Mutating a minibinder against RuvC

A tryptophan, with its broad double ring, sits in a helix at the binding site of our target, the crossover junction endodeoxyribonuclease RuvC from Candidatus Acetothermia bacterium. It belongs to a hydrophobic patch bordered by charged residues.

The target sequence is: MRVLGVDPGLAACGYGVVEESGEGLRPLACGTVRTSSQAPLPSRLGKIYRELHRVVEEYEPDAVAVEEVYLARNAPSAMLTAQVVGVIKLLAEGRALKSYAPREIKKWITGSGSAPKDQMLRMMEHLLSTQDLASDHAADALAVAVCALFDEGR

Our 65-residue minibinder starts as: QEVIEIFFDLLFELIEALKEGGSAKAIKKALKKIEKALDANKDLSGRDKHILNFYIKAIKRAANQ

Folding the sequences together gives this model.
């Protein structure tokens, strides 16, 4: 089973593709799509769409998982992020779509919603057999993908 | 502290031990004890055990390198 995880944001949109096999979890791809605040909104959304569409075409994920937009904290920024989420939902057409709150993702990975971010990153490194994950959008997107794989319960 | 958090803490301690150059033999031995305790546990769901097994497999792989 293969999941595309997304950490949505207009300026920086993280993505990560994780595959589950009987032997464990493997990252197939990750990165960050960056857009300029100087560019028009349609161009920024179009760039996110095109780059993530290439990822979907190449890796053919079974599901798309996205971090939930938290509206109560920063309403103007959340509105822009919600538009990015709309683009991501379009990419999920014909696939399973899942959403997770930030505290939920951390709890799935570390067993505690209050664990330090560094602890989550170190645990992710071992789950994915990878090294030196930075605290960035790509790592957050990988975490969303792992959360969705754990939620499937296989 | 919930039972699942106890297992996560134990597994995280082994992850840290691997990073610090701890004995692979000692870590594998501790993992066998954790696996036995996990299999015998009655309070954790099948999903919780499934998730913890991903970490157990990952630590075994790292200890074998």
């Amino acid at each position: 089973m293969r999941v595309l995880g997304v950490d949505p944001g207009l300026a920086a949109c993280g993505y990560g593709v994780v595959e589950e096999s009987g032997e464990g979890l493997r990252p197939l791809a990750c990165g960050t799509v960056r857009t300029s605040s100087q560019a028009p909104l349609p161009s920024r959304l179009g760039k996110i769409y095109r780059e993530l569409h290439r990822v979907v075409e190449e890796y053919e994920p079974d599901a798309v998982a996205v971090e939930e937009v938290y509206l109560a904290r920063n309403a103007p920024s959340a509105m822009l992020t919600a538009q990015v989420v709309g683009v991501i939902k379009l990419l999920a057409e014909g696939r399973a779509l899942k959403s997770y709150a930030p505290r939920e993702i951390k709890k799935w990975i570390t067993g505690s919603g209050s664990a330090p971010k560094d602890q989550m990153l170190r645990m992710m490194e071992h789950l994915l057999s990878t090294q030196d994950l930075a605290s960035d959008h790509a790592a957050d997107a990988l975490a969303v993908a792992v959360c969705a794989l754990f939620d499937e319960g296989r | 502290q919930e039972v699942i958090e106890i297992f996560f803490d134990l597994l995280f301690e082994l992850i840290e031990a691997l990073k610090e150059g701890g004995s692979a033999k000692a870590i594998k031995k501790a993992l066998k004890k954790i696996e036995k305790a996990l299999d015998a546990n009655k309070d954790l769901s099948g999903r919780d055990k499934h998730i913890l097994n991903f970490y157990i497999k990952a630590i075994k792989r790292a200890a074998n390198q």

The binder meets the target with its first and third helices. Every structure and every effect on binding here comes from computational prediction, and none has been measured.

Binder Phe12, in the first helix, rests against target Gln119, Arg122 and Met123. What happens with p.Phe12Asn? Predicted binding is reduced, and the candidate cannot be placed reliably on the target. A small polar amide probably cannot cover the surface that the ring does.

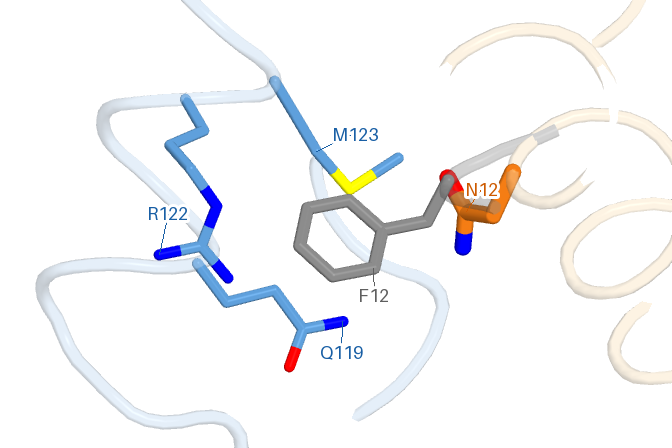
Binder p.Phe12Asn beside target Gln119, Arg122 and Met123, with the old side chain gray, the new one orange and target residues blue. Throughout, dashed lines are the polar contacts of just the one model drawn; the text counts only contacts that most of the models share.

Binder Lys19 lies against the target's similarly charged Arg122, while Arg61, in the binder's third helix, hydrogen-bonds to target Ser129 and the Glu23 backbone. How does p.Lys19Tyr with p.Arg61Trp fare? The result is a predicted loss, with no dependable pose. Giving up arginine's hydrogen bonds may contribute, but either mutation could be responsible.

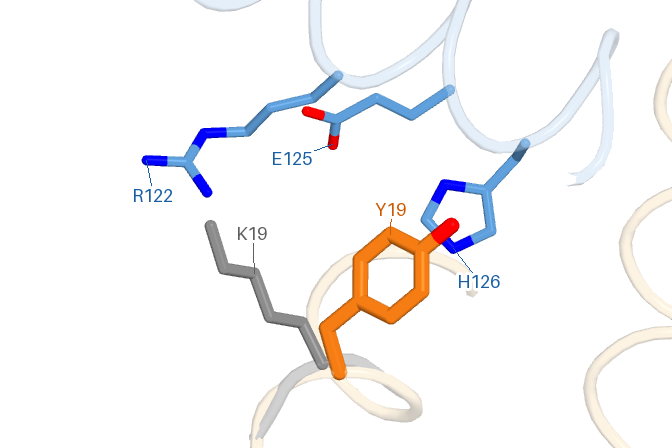
Binder p.Lys19Tyr, overlaid on the earlier pose, near target Arg122, Glu125 and His126.

Binder Tyr55, also in the third helix, hydrogen-bonds to the target's Ile109 backbone and nestles against Met123, Leu127 and Phe150. What if p.Tyr55Ile comes with p.Arg61Asn? Predicted binding is much weaker, and the binder's placement is uncertain. Both replacements are shorter and plausibly fail to reach the old partners.

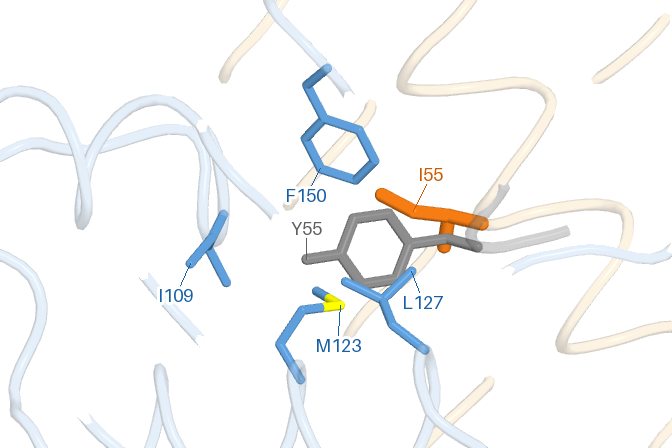
Binder p.Tyr55Ile among target Ile109, Met123, Leu127 and Phe150.

Now p.Phe12Tyr adds a hydroxyl to the ring facing target Met123, and p.Asp48Gln alters a residue with no lasting target contact. Which way does this go? Predicted binding is improved, making this the best design so far. The tyrosine still meets target Gln119 and Met123. Binder Arg47 gains a hydrogen bond to the target's Phe150 backbone, and binder Ala58 reaches target His126. A subtle adjustment of fit may explain the gain, though neither mutation can be singled out.

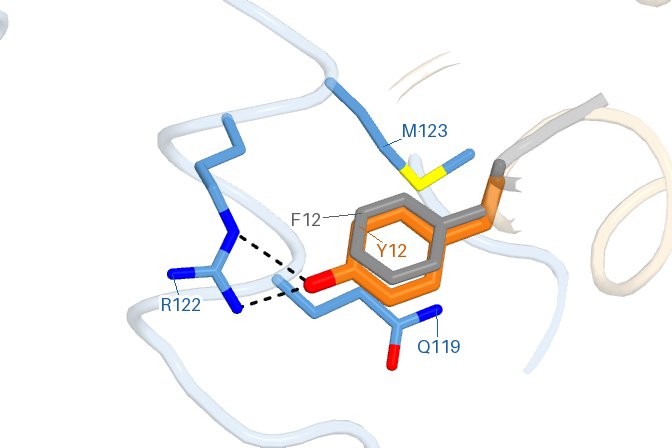
Binder p.Phe12Tyr beside target Gln119, Arg122 and Met123.

Binder Glu16 forms a salt bridge with target Arg122, and binder Phe54 covers target Glu20, Gly24, Leu25 and Phe150. What do you expect from p.Glu16Gln and p.Phe54Trp? Predicted binding is essentially unchanged, and neither is kept. The bridge disappears, while tryptophan retains most of the ring's partners. Either both changes matter little, or they offset each other.

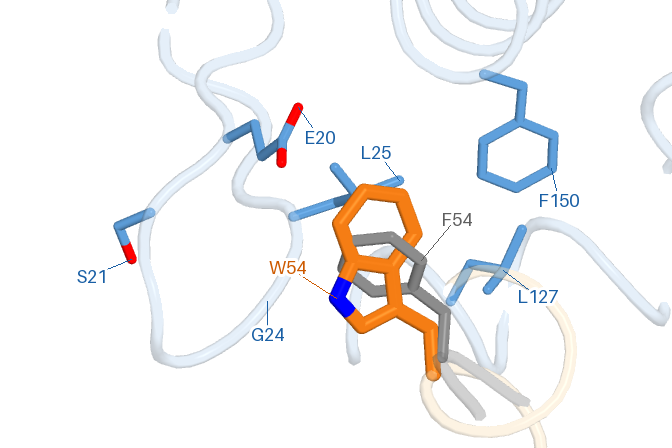
Binder p.Phe54Trp facing target Glu20, Gly24, Leu25 and Phe150.

Binder Glu5 only grazes target Gly111 and Ser112, whereas binder Arg47 has its backbone hydrogen bond and leans on target Phe150 and Glu152. What if both turn hydrophobic, through p.Glu5Ile and p.Arg47Leu? The pair is predicted to destabilize the complex. Isoleucine hardly reaches the target. Leucine touches target Trp108 and Arg154, but its side chain cannot hydrogen-bond, which may be the cost.

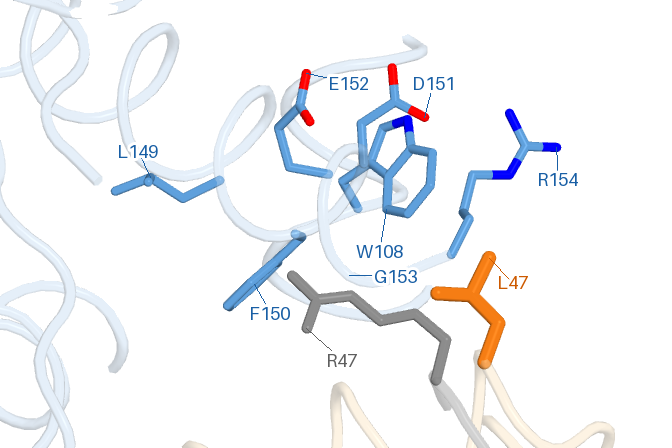
Binder p.Arg47Leu near target Trp108, Phe150, Glu152 and Arg154.

Binder Tyr12 and Ile15 share target Met123, and the isoleucine also meets target His126. Where do p.Tyr12Ile and p.Ile15Thr take us? To a large predicted loss, without a trustworthy pose. Shrinking both neighbors probably strips too much nonpolar surface from the first helix.

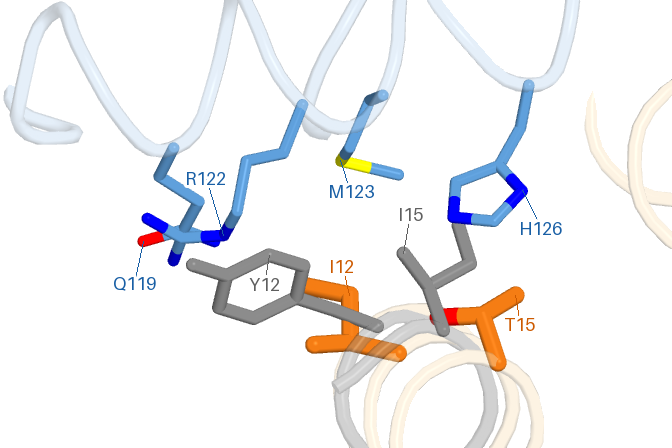
Binder p.Tyr12Ile and p.Ile15Thr opposite target Gln119, Arg122, Met123 and His126.

And if p.Tyr12Ile instead accompanies p.Phe54Tyr, on the ring beside target Glu20? Predicted binding is again sharply reduced. Yet the isoleucine keeps target Gln119 and Met123, and the new tyrosine adds a hydrogen bond to target Glu20. The contacts do not explain the loss, though the shared mutation casts suspicion on removing the ring at binder position 12.

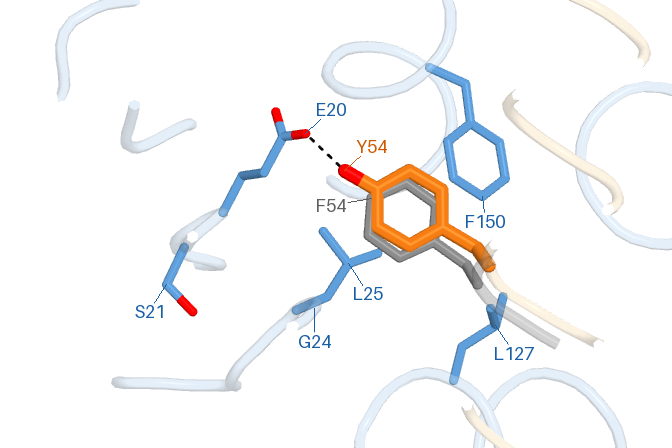
Binder p.Phe54Tyr facing target Glu20, Gly24, Leu25 and Phe150.

Binder Phe8 lies across target Ile109, Thr110, Gly111 and Met123, and binder Lys19 still adjoins target Arg122. What follows from p.Phe8Met with p.Lys19Glu? Predicted binding is stronger, and both are carried forward. Methionine touches just target Thr110 and Gly111. Glutamate forms a salt bridge with target Arg122 and a hydrogen bond with His126, despite the target's nearby Glu125. Turning repulsion into attraction is a likely reason, although the mutations come together and binder Glu2 also gains a bridge to target Lys107.

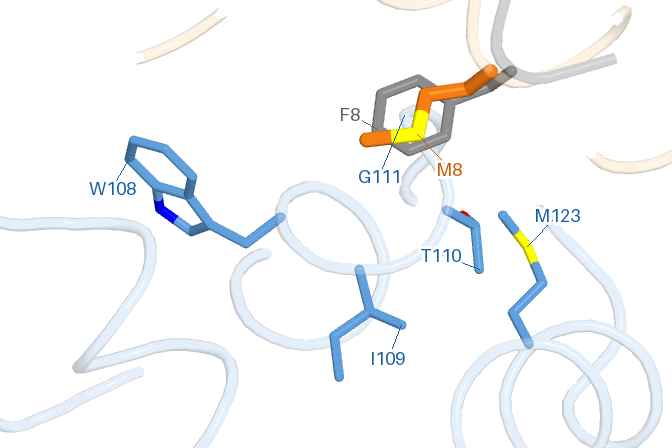
Binder p.Phe8Met beside target Ile109, Thr110, Gly111 and Met123.

Binder Tyr12 now also hydrogen-bonds to target Arg122, while binder Arg61 still holds target Glu23 and Ser129. How about p.Tyr12Thr with p.Arg61Ser? This candidate is predicted to destabilize the complex greatly, and no clear arrangement emerges. These small side chains can make hydrogen bonds, but presumably lack the reach and packing surface of the originals.

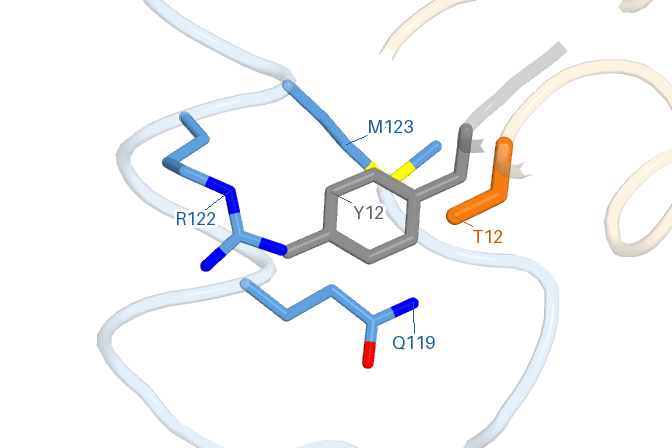
Binder p.Tyr12Thr beside target Gln119, Arg122 and Met123.

Binder Ile4 has no regular partner, while binder Phe54 spans the patch around target Leu25 and Phe150. What comes of adding one ring and removing another, with p.Ile4Tyr and p.Phe54Ala? A predicted gain, and both join the best design so far. The tyrosine settles against target Trp108 and Gly111 and hydrogen-bonds to the tryptophan's backbone. Alanine keeps only target Phe150, and binder Arg47 regains a salt bridge to target Asp151. The new ring may outweigh the lost packing, or the old one may have contributed little.

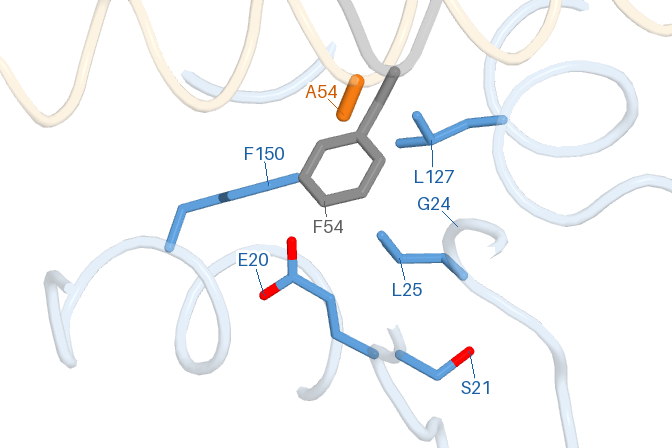
Binder p.Phe54Ala facing target Glu20, Gly24, Leu25 and Phe150.

Binder Leu18 brushes target His126, next to the bridge from binder Glu19 to target Arg122. What do p.Leu18Phe and p.Glu19Arg do? Predicted binding is weaker. Phenylalanine remains at the margin, and the new arginine sets a positive charge against target Arg122, consistent with a preference for an acid here.

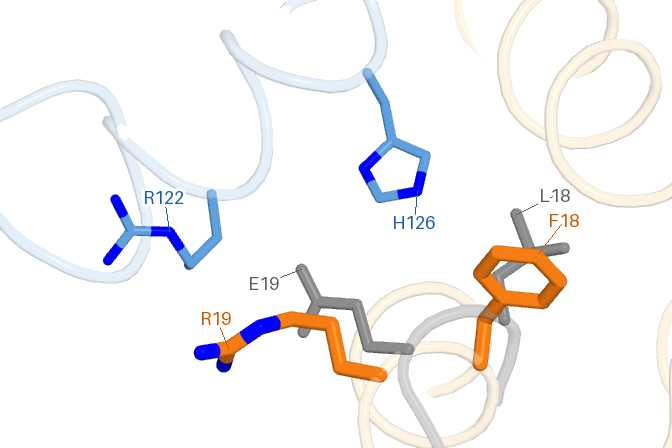
Binder p.Leu18Phe and p.Glu19Arg near target Arg122 and His126.

Binder Gln48 now touches target Trp108, and binder Tyr55 retains its bond to the target's Ile109 backbone. What is your guess for p.Gln48Ile with p.Tyr55Met? The predicted loss is large. The binder shifts, leaving the isoleucine only glancing contacts. Methionine lies against target Met123, His126 and Leu127 without the hydrogen bond. Both candidates lacking this tyrosine fare poorly, suggesting that it helps position the binder, though each carries a second mutation.

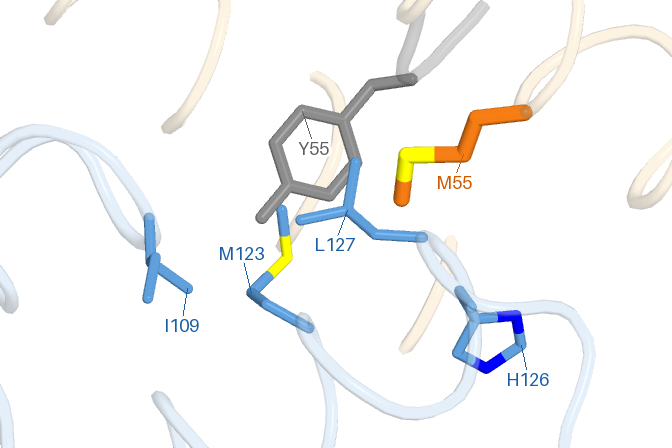
Binder p.Tyr55Met among target Ile109, Met123, His126 and Leu127.

Binder Ile15 sits on target Met123 and His126, while binder His50 hydrogen-bonds to target Glu20 and touches Phe150. How do p.Ile15Gln and p.His50Tyr compare? Predicted binding is reduced. Tyrosine spreads over target Glu20, Phe150, Gly153 and Arg154 without that bond, glutamine loses target Met123, and binder Tyr4 and Tyr12 lose hydrogen bonds too. The broader packing apparently cannot compensate.

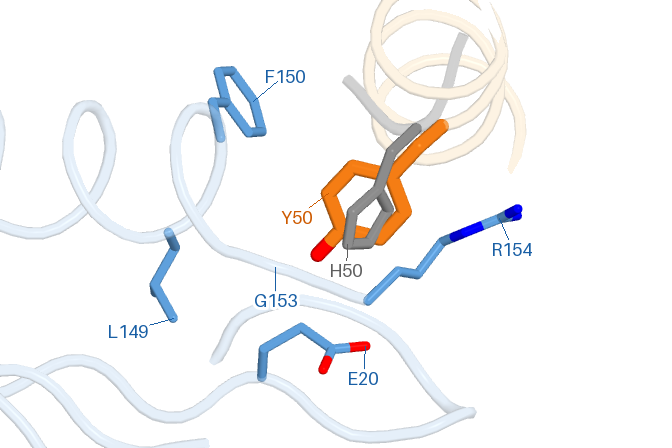
Binder p.His50Tyr near target Glu20, Phe150, Gly153 and Arg154.

Binder Arg47 rests on target Trp108 and Phe150 and pairs with the target's Asp151. What happens when p.Arg47Asp alone reverses its charge? It is predicted to stabilize the complex, and it is kept. Aspartate preserves those packing partners and hydrogen-bonds to the backbone of target Glu152 and Gly153. A short acceptor fitted to this loop seems to outweigh both the lost bridge and repulsion from target Asp151 and Glu152.

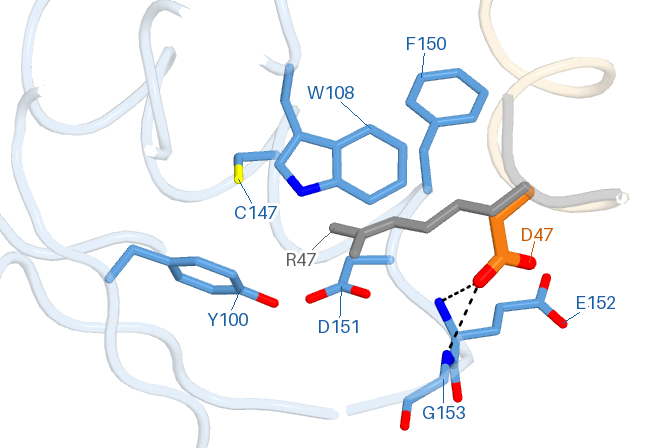
Binder p.Arg47Asp beside target Trp108, Phe150, Asp151, Glu152 and Gly153.

Binder His50 still hydrogen-bonds to target Glu20. What does p.His50Arg bring? Predicted binding is about unchanged, so histidine stays. Arginine forms salt bridges with target Glu20 and Glu152 and bonds to the target backbone at Leu149 and Phe150. The cost of ordering and desolvating a long, charged side chain may cancel these additions.

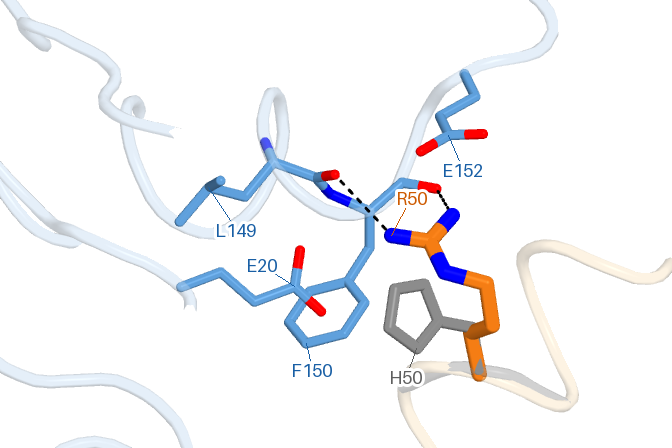
Binder p.His50Arg near target Glu20, Leu149, Phe150 and Glu152.

The best design overall carries p.Ile4Tyr, p.Phe8Met, p.Phe12Tyr, p.Lys19Glu, p.Arg47Asp, p.Asp48Gln and p.Phe54Ala. Its interface is confidently modelled, and its predicted binding is far stronger than the starting design's.

Its sequence is: QEVYEIFMDLLYELIEALEEGGSAKAIKKALKKIEKALDANKDLSGDQKHILNAYIKAIKRAANQ

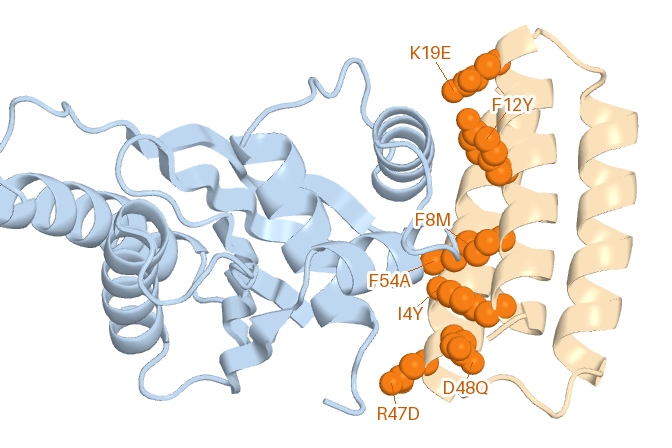
The whole final complex, with the target pale blue, the binder pale orange and side chains that differ from the start as orange spheres.

What, then, does this target want? On the binder's first helix, the predictions favor an aromatic ring at position 12 and a hydrophobic residue at 15, both over target Met123. They also favor an acid at 19 facing target Arg122 and a tyrosine at 4 beside target Trp108. On the third helix, they favor tyrosine at 55 and aspartate at 47, each bonded to the target's backbone. Binder Ile51, never varied, rests on target Trp108 and Phe150, and binder Arg61 seems worth keeping, whereas position 54 can be small.

The predictions argue against nonaromatic residues at binder positions 12 and 55, polar ones at 15, and a positive charge at 19. Most of these preferences are inferred from paired mutations, so the firmest are those tested alone: the ring at 12 and the aspartate at 47.